# Reading side-chain swaps at a PDZ groove

A histidine stands on the helix bordering this target's groove, and a hydrophobic pocket lies at the groove's far end. The target is a PDZ domain of human membrane-associated guanylate kinase, WW and PDZ domain-containing protein 2.

Target sequence: DVVIHRKENEGFGFVIISSLNRPESGSTITVPHKIGRIIDGSPADRCAKLKVGDRILAVNGQSIINMPHADIVKLIKDAGLSVTLRIIPQE

Starting 67-residue minibinder: GSGGPPSKADIARQAERFKRALERMVAEGSFEPPVVEFSEEALPYLKEVAKEFNKKVPERKVFIERV

Backbone model:
């Protein structure tokens, strides 16, 4: 797990990129969520444990593999001054 | 990342690279969102690229947001 602490006047400093695939079959799909960018000098950058391309599996102990992008953004923005991420490094 | 503030041409290139990456994602049948290098200043433009992509390919959608 990676824990990032921020101050009130800043964000955590990373960008989430997600894709959605809705096959016509109606199968449940996994919605991949990745670190798309780490902002220089930000809490995420200073943490030094995140890399661009890492996949995010959970936020504050909650699995996000089936969660839409907007819900994850809201979950992180509602987390307050710290957030815990479960990450798989990109291969 | 290059040093200094990006030019309009730099931002246009970053947006075009993202657009091409989305096209490749579809062509390859990948479920993985593409990761491309871009400046902070380009993020609104990448969002617009994603928005247009989502209109053209509604069965595949891509979202990008800073937190």
């Amino acid at each position: 797990d990676v824990v990032i602490h921020r101050k009130e006047n800043e964000g955590f400093g990373f960008v989430i990129i997600s894709s959605l695939n809705r096959p016509e079959s109606g199968s449940t799909i996994t919605v991949p969520h990745k670190i798309g960018r780490i902002i220089d000098g930000s809490p995420a950058d200073r943490c030094a444990k995140l890399k661009v391309g890492d996949r995010i599996l959970a936020v504050n102990g909650q699995s996000i593999i089936n969660m839409p992008h907007a819900d994850i953004v809201k979950l992180i923005k509602d987390a307050g001054l710290s957030v815990t991420l479960r990450i798989i490094p990109q291969e | 990342g290059s040093g200094g503030p990006p030019s309009k041409a730099d931002i246009a290139r970053q947006a075009e690279r993202f657009k091409r990456a989305l096209e490749r994602m579809v062509a390859e049948g990948s479920f993985e969102p593409p990761v491309v290098e871009f400046s902070e200043e380009a993020l609104p433009y990448l969002k617009e690229v994603a928005k247009e992509f989502n209109k053209k390919v509604p069965e595949r959608k891509v979202f990008i947001e800073r937190v």

The binder pairs a strand with the target's sheet, seats its terminal V67 in the pocket, and drapes a loop containing P33 over target I17, S18 and S19. All structures and binding effects here come from computation, not measurement. Each step makes swaps in the running best binder and is compared with it.

## Step 1: R60Y+V67L

Q: Is the R60Y+V67L variant predicted to bind worse than the starting design?

A: Yes, worse. Binder R60 rests against target N21, whereas tyrosine only grazes target L20 and R22. Leucine keeps valine's pocket contacts with target F14, I16, V73, I76 and K77. Either the lost contact or the added bulk may be responsible.

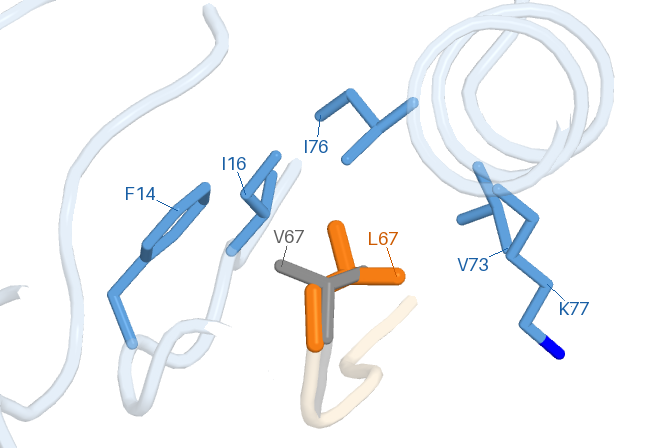
V67L, with the old side chain gray, the new one orange, and target F14, I16, V73, I76 and K77 blue. The close-ups each come from a single predicted structure, whose polar contacts are dashed; the description keeps to bonds found in a majority of the models.

## Step 2: R66V+V67W

Q: Is predicted binding increased, decreased or unchanged by R66V+V67W?

A: Decreased. The shorter binder V66 still touches target V15 but no longer reaches I39. Tryptophan meets the same pocket residues as valine, so its size adds no partners. Binder F18 also leaves target I17.

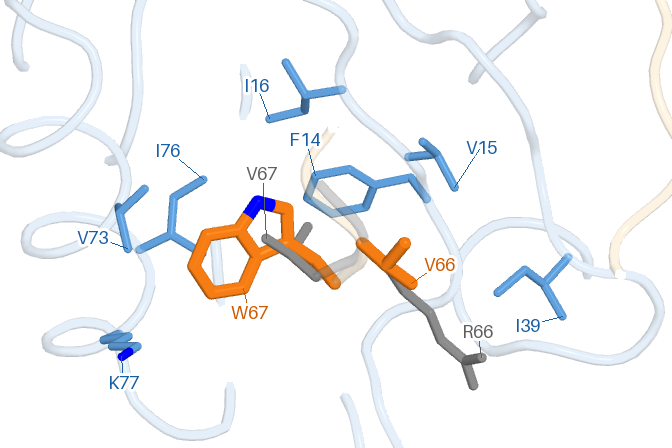
V67W and R66V among target F14, V15, I16, I39, V73, I76 and K77.

## Step 3: F31D+E59N

Q: May I ask whether F31D+E59N is bad news for predicted binding?

A: No, it is mildly good news, and this becomes the running best. Binder D31 hydrogen-bonds to target N21, where phenylalanine merely leaned, so a polar partner may suit that amide better. Binder N59 retains the backbone bond to target R22.

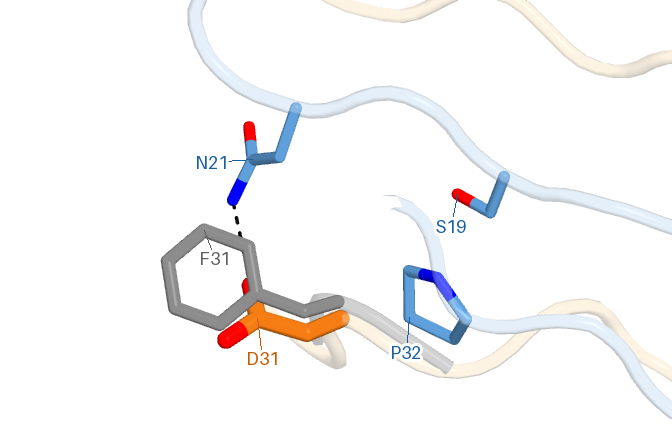
F31D beside target S19, N21 and P32.

## Step 4: S2P+K51R+K61Q

Q: Would S2P+K51R+K61Q be expected to mature affinity?

A: Yes, predicted affinity improves, and all three swaps carry forward. Binder positions 2 and 51 make no lasting target contact, and Q61 meets target L20 just as lysine does. Binder F38 and L43 gain contact with target G36 and V15, respectively, but the swapped residues' own contacts do not explain the gain.

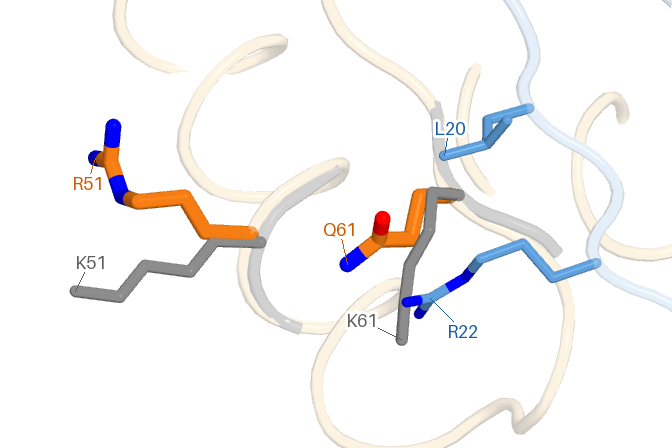
K61Q and K51R, shown with target L20 and R22.

## Step 5: N59E+R60K+Q61K

Q: Is it true that N59E+R60K+Q61K leaves predicted binding unaffected?

A: No, it drops slightly. The backbone pairing survives, but binder K61 brings a positive charge near target R22, and position 60 shifts its hydrogen bond from target S19 to N21. Repulsion may contribute in this combination, though no swap is isolated.

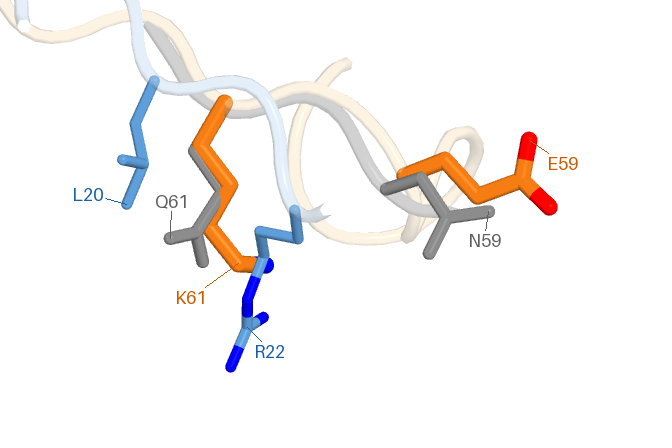
Q61K and N59E beside target L20 and R22.

## Step 6: D31K+K55R+Q61K

Q: Is D31K+K55R+Q61K modelled to bind worse than the running best?

A: No, they are comparable, and the running best stays. Binder K31 keeps the backbone bond to target S19 and still touches N21, suggesting that negative charge is dispensable here. Binder R55 has no steady target partner, and K61 remains paired with target L20.

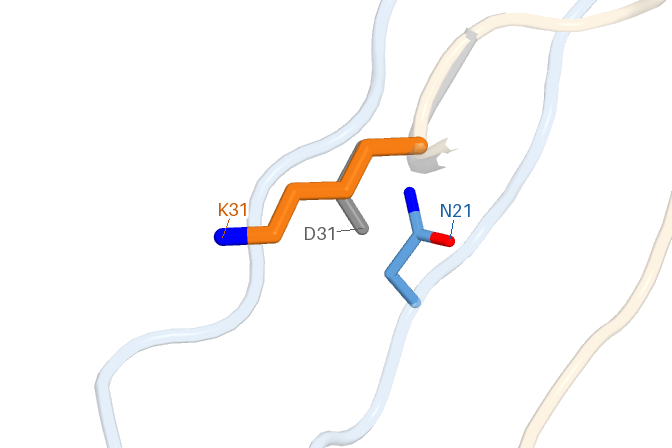
D31K next to target N21.

## Step 7: P33S+V67Q

Q: Does P33S+V67Q increase computed binding, decrease it or leave it unchanged?

A: It decreases it greatly. Binder Q67 puts an amide in the hydrophobic pocket and loses target V73 and K77. Binder S33 adds hydrogen bonds to target S19 and P32, but neighbouring binder D31 loses its own. Burying a polar group and giving up proline's rigidity are both plausible costs.

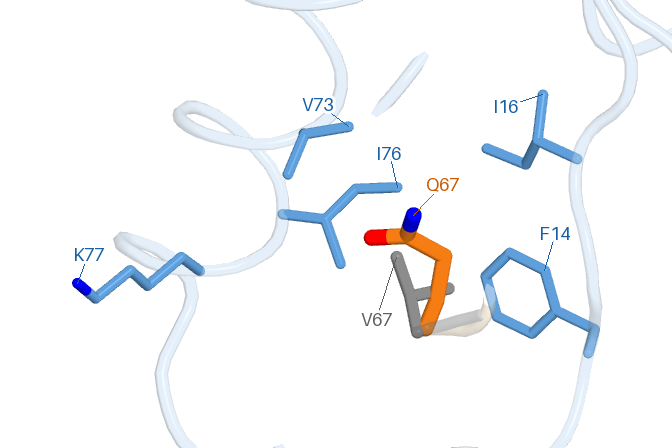
V67Q among target F14, I16, V73, I76 and K77.

## Step 8: F38Y+R66M

Q: Is F38Y+R66M bad news for expected binding?

A: Yes, it is bad news. Binder Y38 holds on to target R37 but loses V15 and G36, perhaps because its hydroxyl displaces the ring. Binder M66 settles against target V15 and I39, which arginine only brushes, while binder L43 and I64 lose hydrophobic contacts.

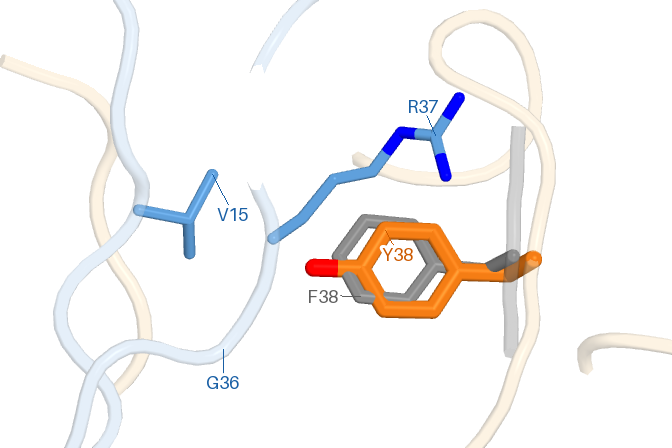
F38Y beside target V15, G36 and R37.

## Step 9: N59D+V62N+F63K

Q: Would N59D+V62N+F63K count as affinity-maturing in the predictions?

A: No, predicted affinity erodes sharply. Binder position 62 trades hydrophobic contact with target I17 for a hydrogen bond to S19, and binder K63 replaces the aromatic ring against target H69 with a charged chain. These changes seem to outweigh binder D59's new salt bridge to target R22.

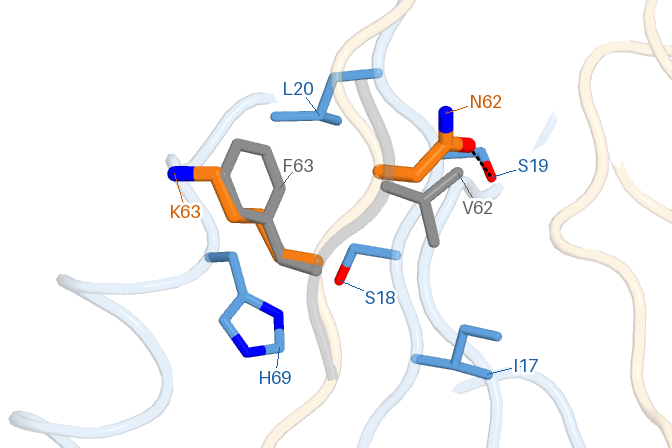
F63K and V62N with target I17, S18, S19, L20 and H69.

## Step 10: R20K+Q61K

Q: Is it true that R20K+Q61K leaves modelled binding unaffected?

A: Yes, essentially unaffected, and neither swap is kept. Binder position 20 makes no steady target contact, and K61 preserves glutamine's contacts with target L20. Lysine at 61 therefore seems to cost little in itself.

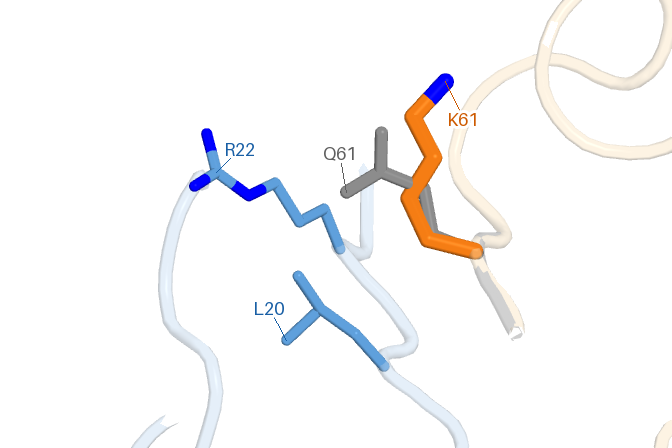
Q61K beside target L20 and R22.

## Step 11: P33D+V67W

Q: Is P33D+V67W predicted to bind worse than the running best?

A: Yes, far worse. Binder P33 nestles against target I17, S18, S19, P32 and K34, whereas aspartate only skims the surface. Binder D31 switches to salt bridges with target K34 and R55, suggesting a displaced loop. Binder W67 retains the pocket contacts but may share the blame.

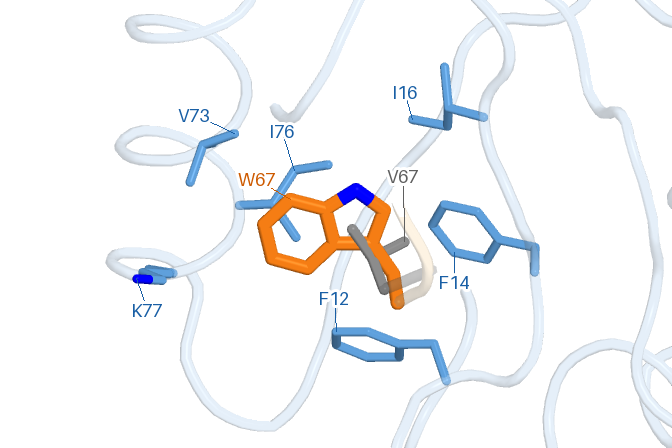
V67W among target F12, F14, I16, V73, I76 and K77.

## Step 12: D31S+R60I

Q: Is expected binding increased, decreased or unchanged with D31S+R60I?

A: About unchanged, so the running best stands. Both new side chains lie against target N21. The side-chain hydrogen bonds of binder D31 and R60 disappear, so they appear replaceable, although a new salt bridge from binder E37 to target R37 may compensate.

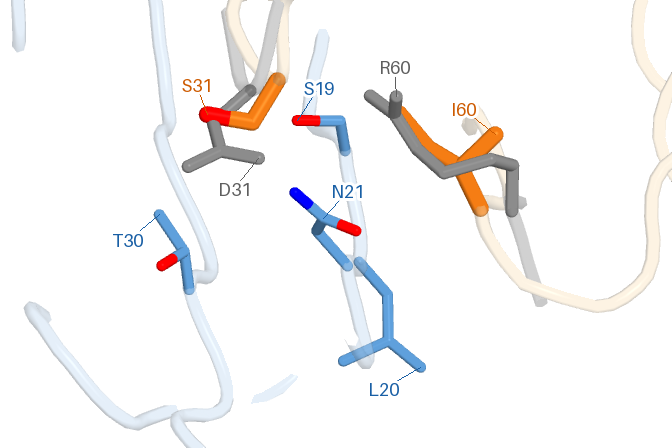
D31S and R60I near target S19, L20, N21 and T30.

## Step 13: D31F+Q61K

Q: Might D31F+Q61K be bad news for predicted binding?

A: Yes, it is. Binder F31 gives up the hydrogen bond to target N21, and binder R60 loses its contact there too. Since Q61K is tolerated in steps 6 and 10, phenylalanine is the likelier cause, consistent with step 3.

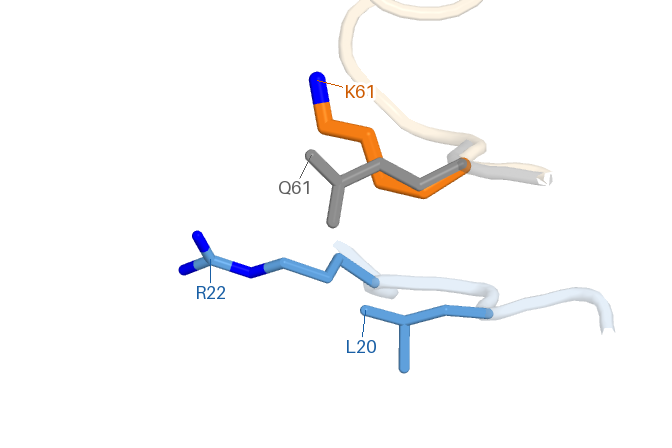
Q61K with target L20 and R22.

## Step 14: R60H+V67Y

Q: Is R60H+V67Y expected to mature affinity?

A: No, predicted affinity slips slightly. Binder H60 hydrogen-bonds to target N21 instead of S19. Binder Y67 gains a backbone bond to target G13 but loses K77. The pocket apparently can accommodate a ring, though this pairing brings no benefit.

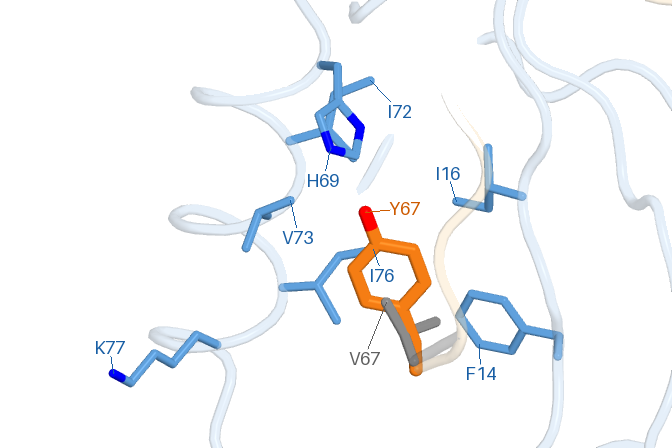
V67Y among target F14, I16, H69, I72, V73, I76 and K77.

## Step 15: P33Q+Q61T

Q: Would P33Q+Q61T leave computed binding unaffected?

A: No, it drops. Binder Q33 covers much of proline's patch and adds hydrogen bonds, yet binder D31 loses its backbone bond to target S19. Binder T61 keeps only the backbone pairing with target L20. Extra hydrogen bonds may be a poor substitute for proline's shape.

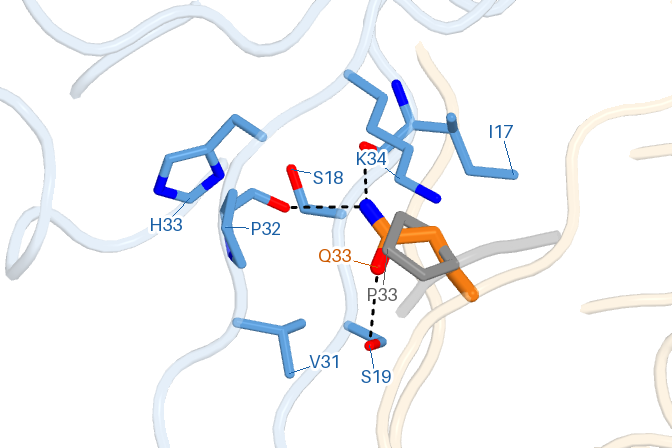
P33Q beside target I17, S18, S19, P32 and K34.

## Step 16: K19R+F53H

Q: Is K19R+F53H predicted to bind worse than the running best?

A: No, it is better, and both swaps carry forward. They sit in the binder's helices, without steady target contact before or after. Binder D31 rearranges against target N21 and gains a hydrogen bond to T30, while other contacts fade. The effect may be indirect, and the contacts leave it unexplained.

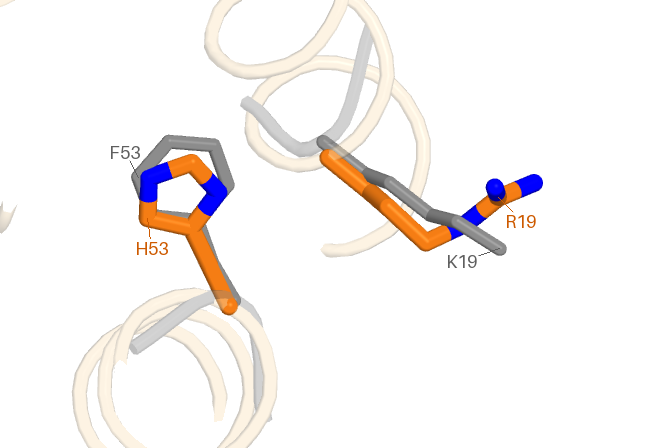
K19R and F53H, with no target residue close enough to draw.

## Step 17: P33L+N59Q+I64H

Q: Is predicted binding increased, decreased or unchanged by P33L+N59Q+I64H?

A: Greatly decreased. All three positions keep their partners, but binder F18 leaves target I17, and binder D31 loses its backbone bonds to target S19 and N21. Leucine may reshape the loop, and the more polar binder H64 may suit target V15 and I17 poorly.

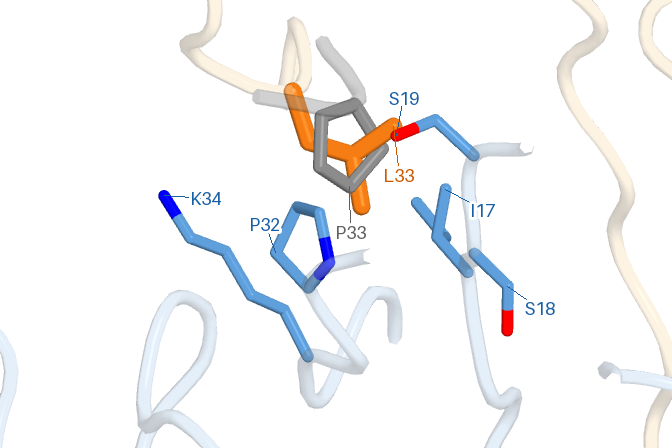
P33L beside target I17, S18, S19, P32 and K34.

## The resulting design

The overall best comes from step 16 and carries S2P+K19R+F31D+K51R+F53H+E59N+K61Q. It is predicted to bind far better than the start, with a confidently modelled interface.

Final sequence: GPGGPPSKADIARQAERFRRALERMVAEGSDEPPVVEFSEEALPYLKEVAREHNKKVPNRQVFIERV

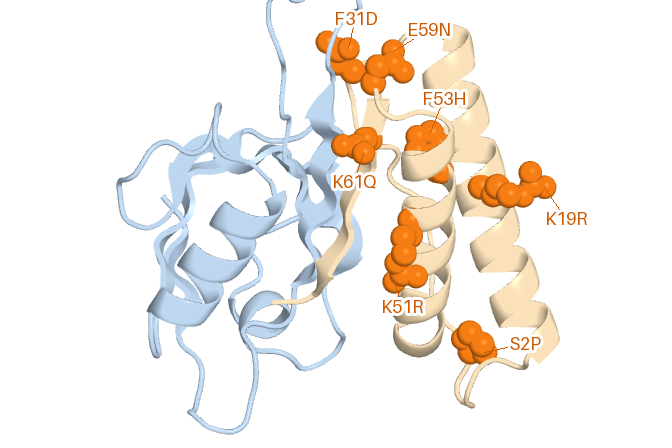
The whole final complex, with the target pale blue, the binder pale orange, and side chains that differ from the start as orange spheres.

## What this target wants

The predictions favor a binder strand whose backbone pairs with target I16, S18, L20 and R22, ending in a compact hydrophobic V67 that bonds to the backbone of target F12 and F14. They favor nonpolar binder V62 and I64 over target I17, an aromatic binder F63 against target H69, and binder F38 against target V15 and R37. In the loop, they favor rigid binder P33 and a polar residue at 31, with binder E32 forming salt bridges to target K34 and R55. Binder positions 60 and 61 allow some variety, and swaps away from the interface can help.

The predictions discourage replacing binder P33, making position 67 larger or polar, returning phenylalanine to 31, and trading the strand's hydrophobic contacts for polar ones. Because every step combines swaps, these preferences are inferences from the overall pattern.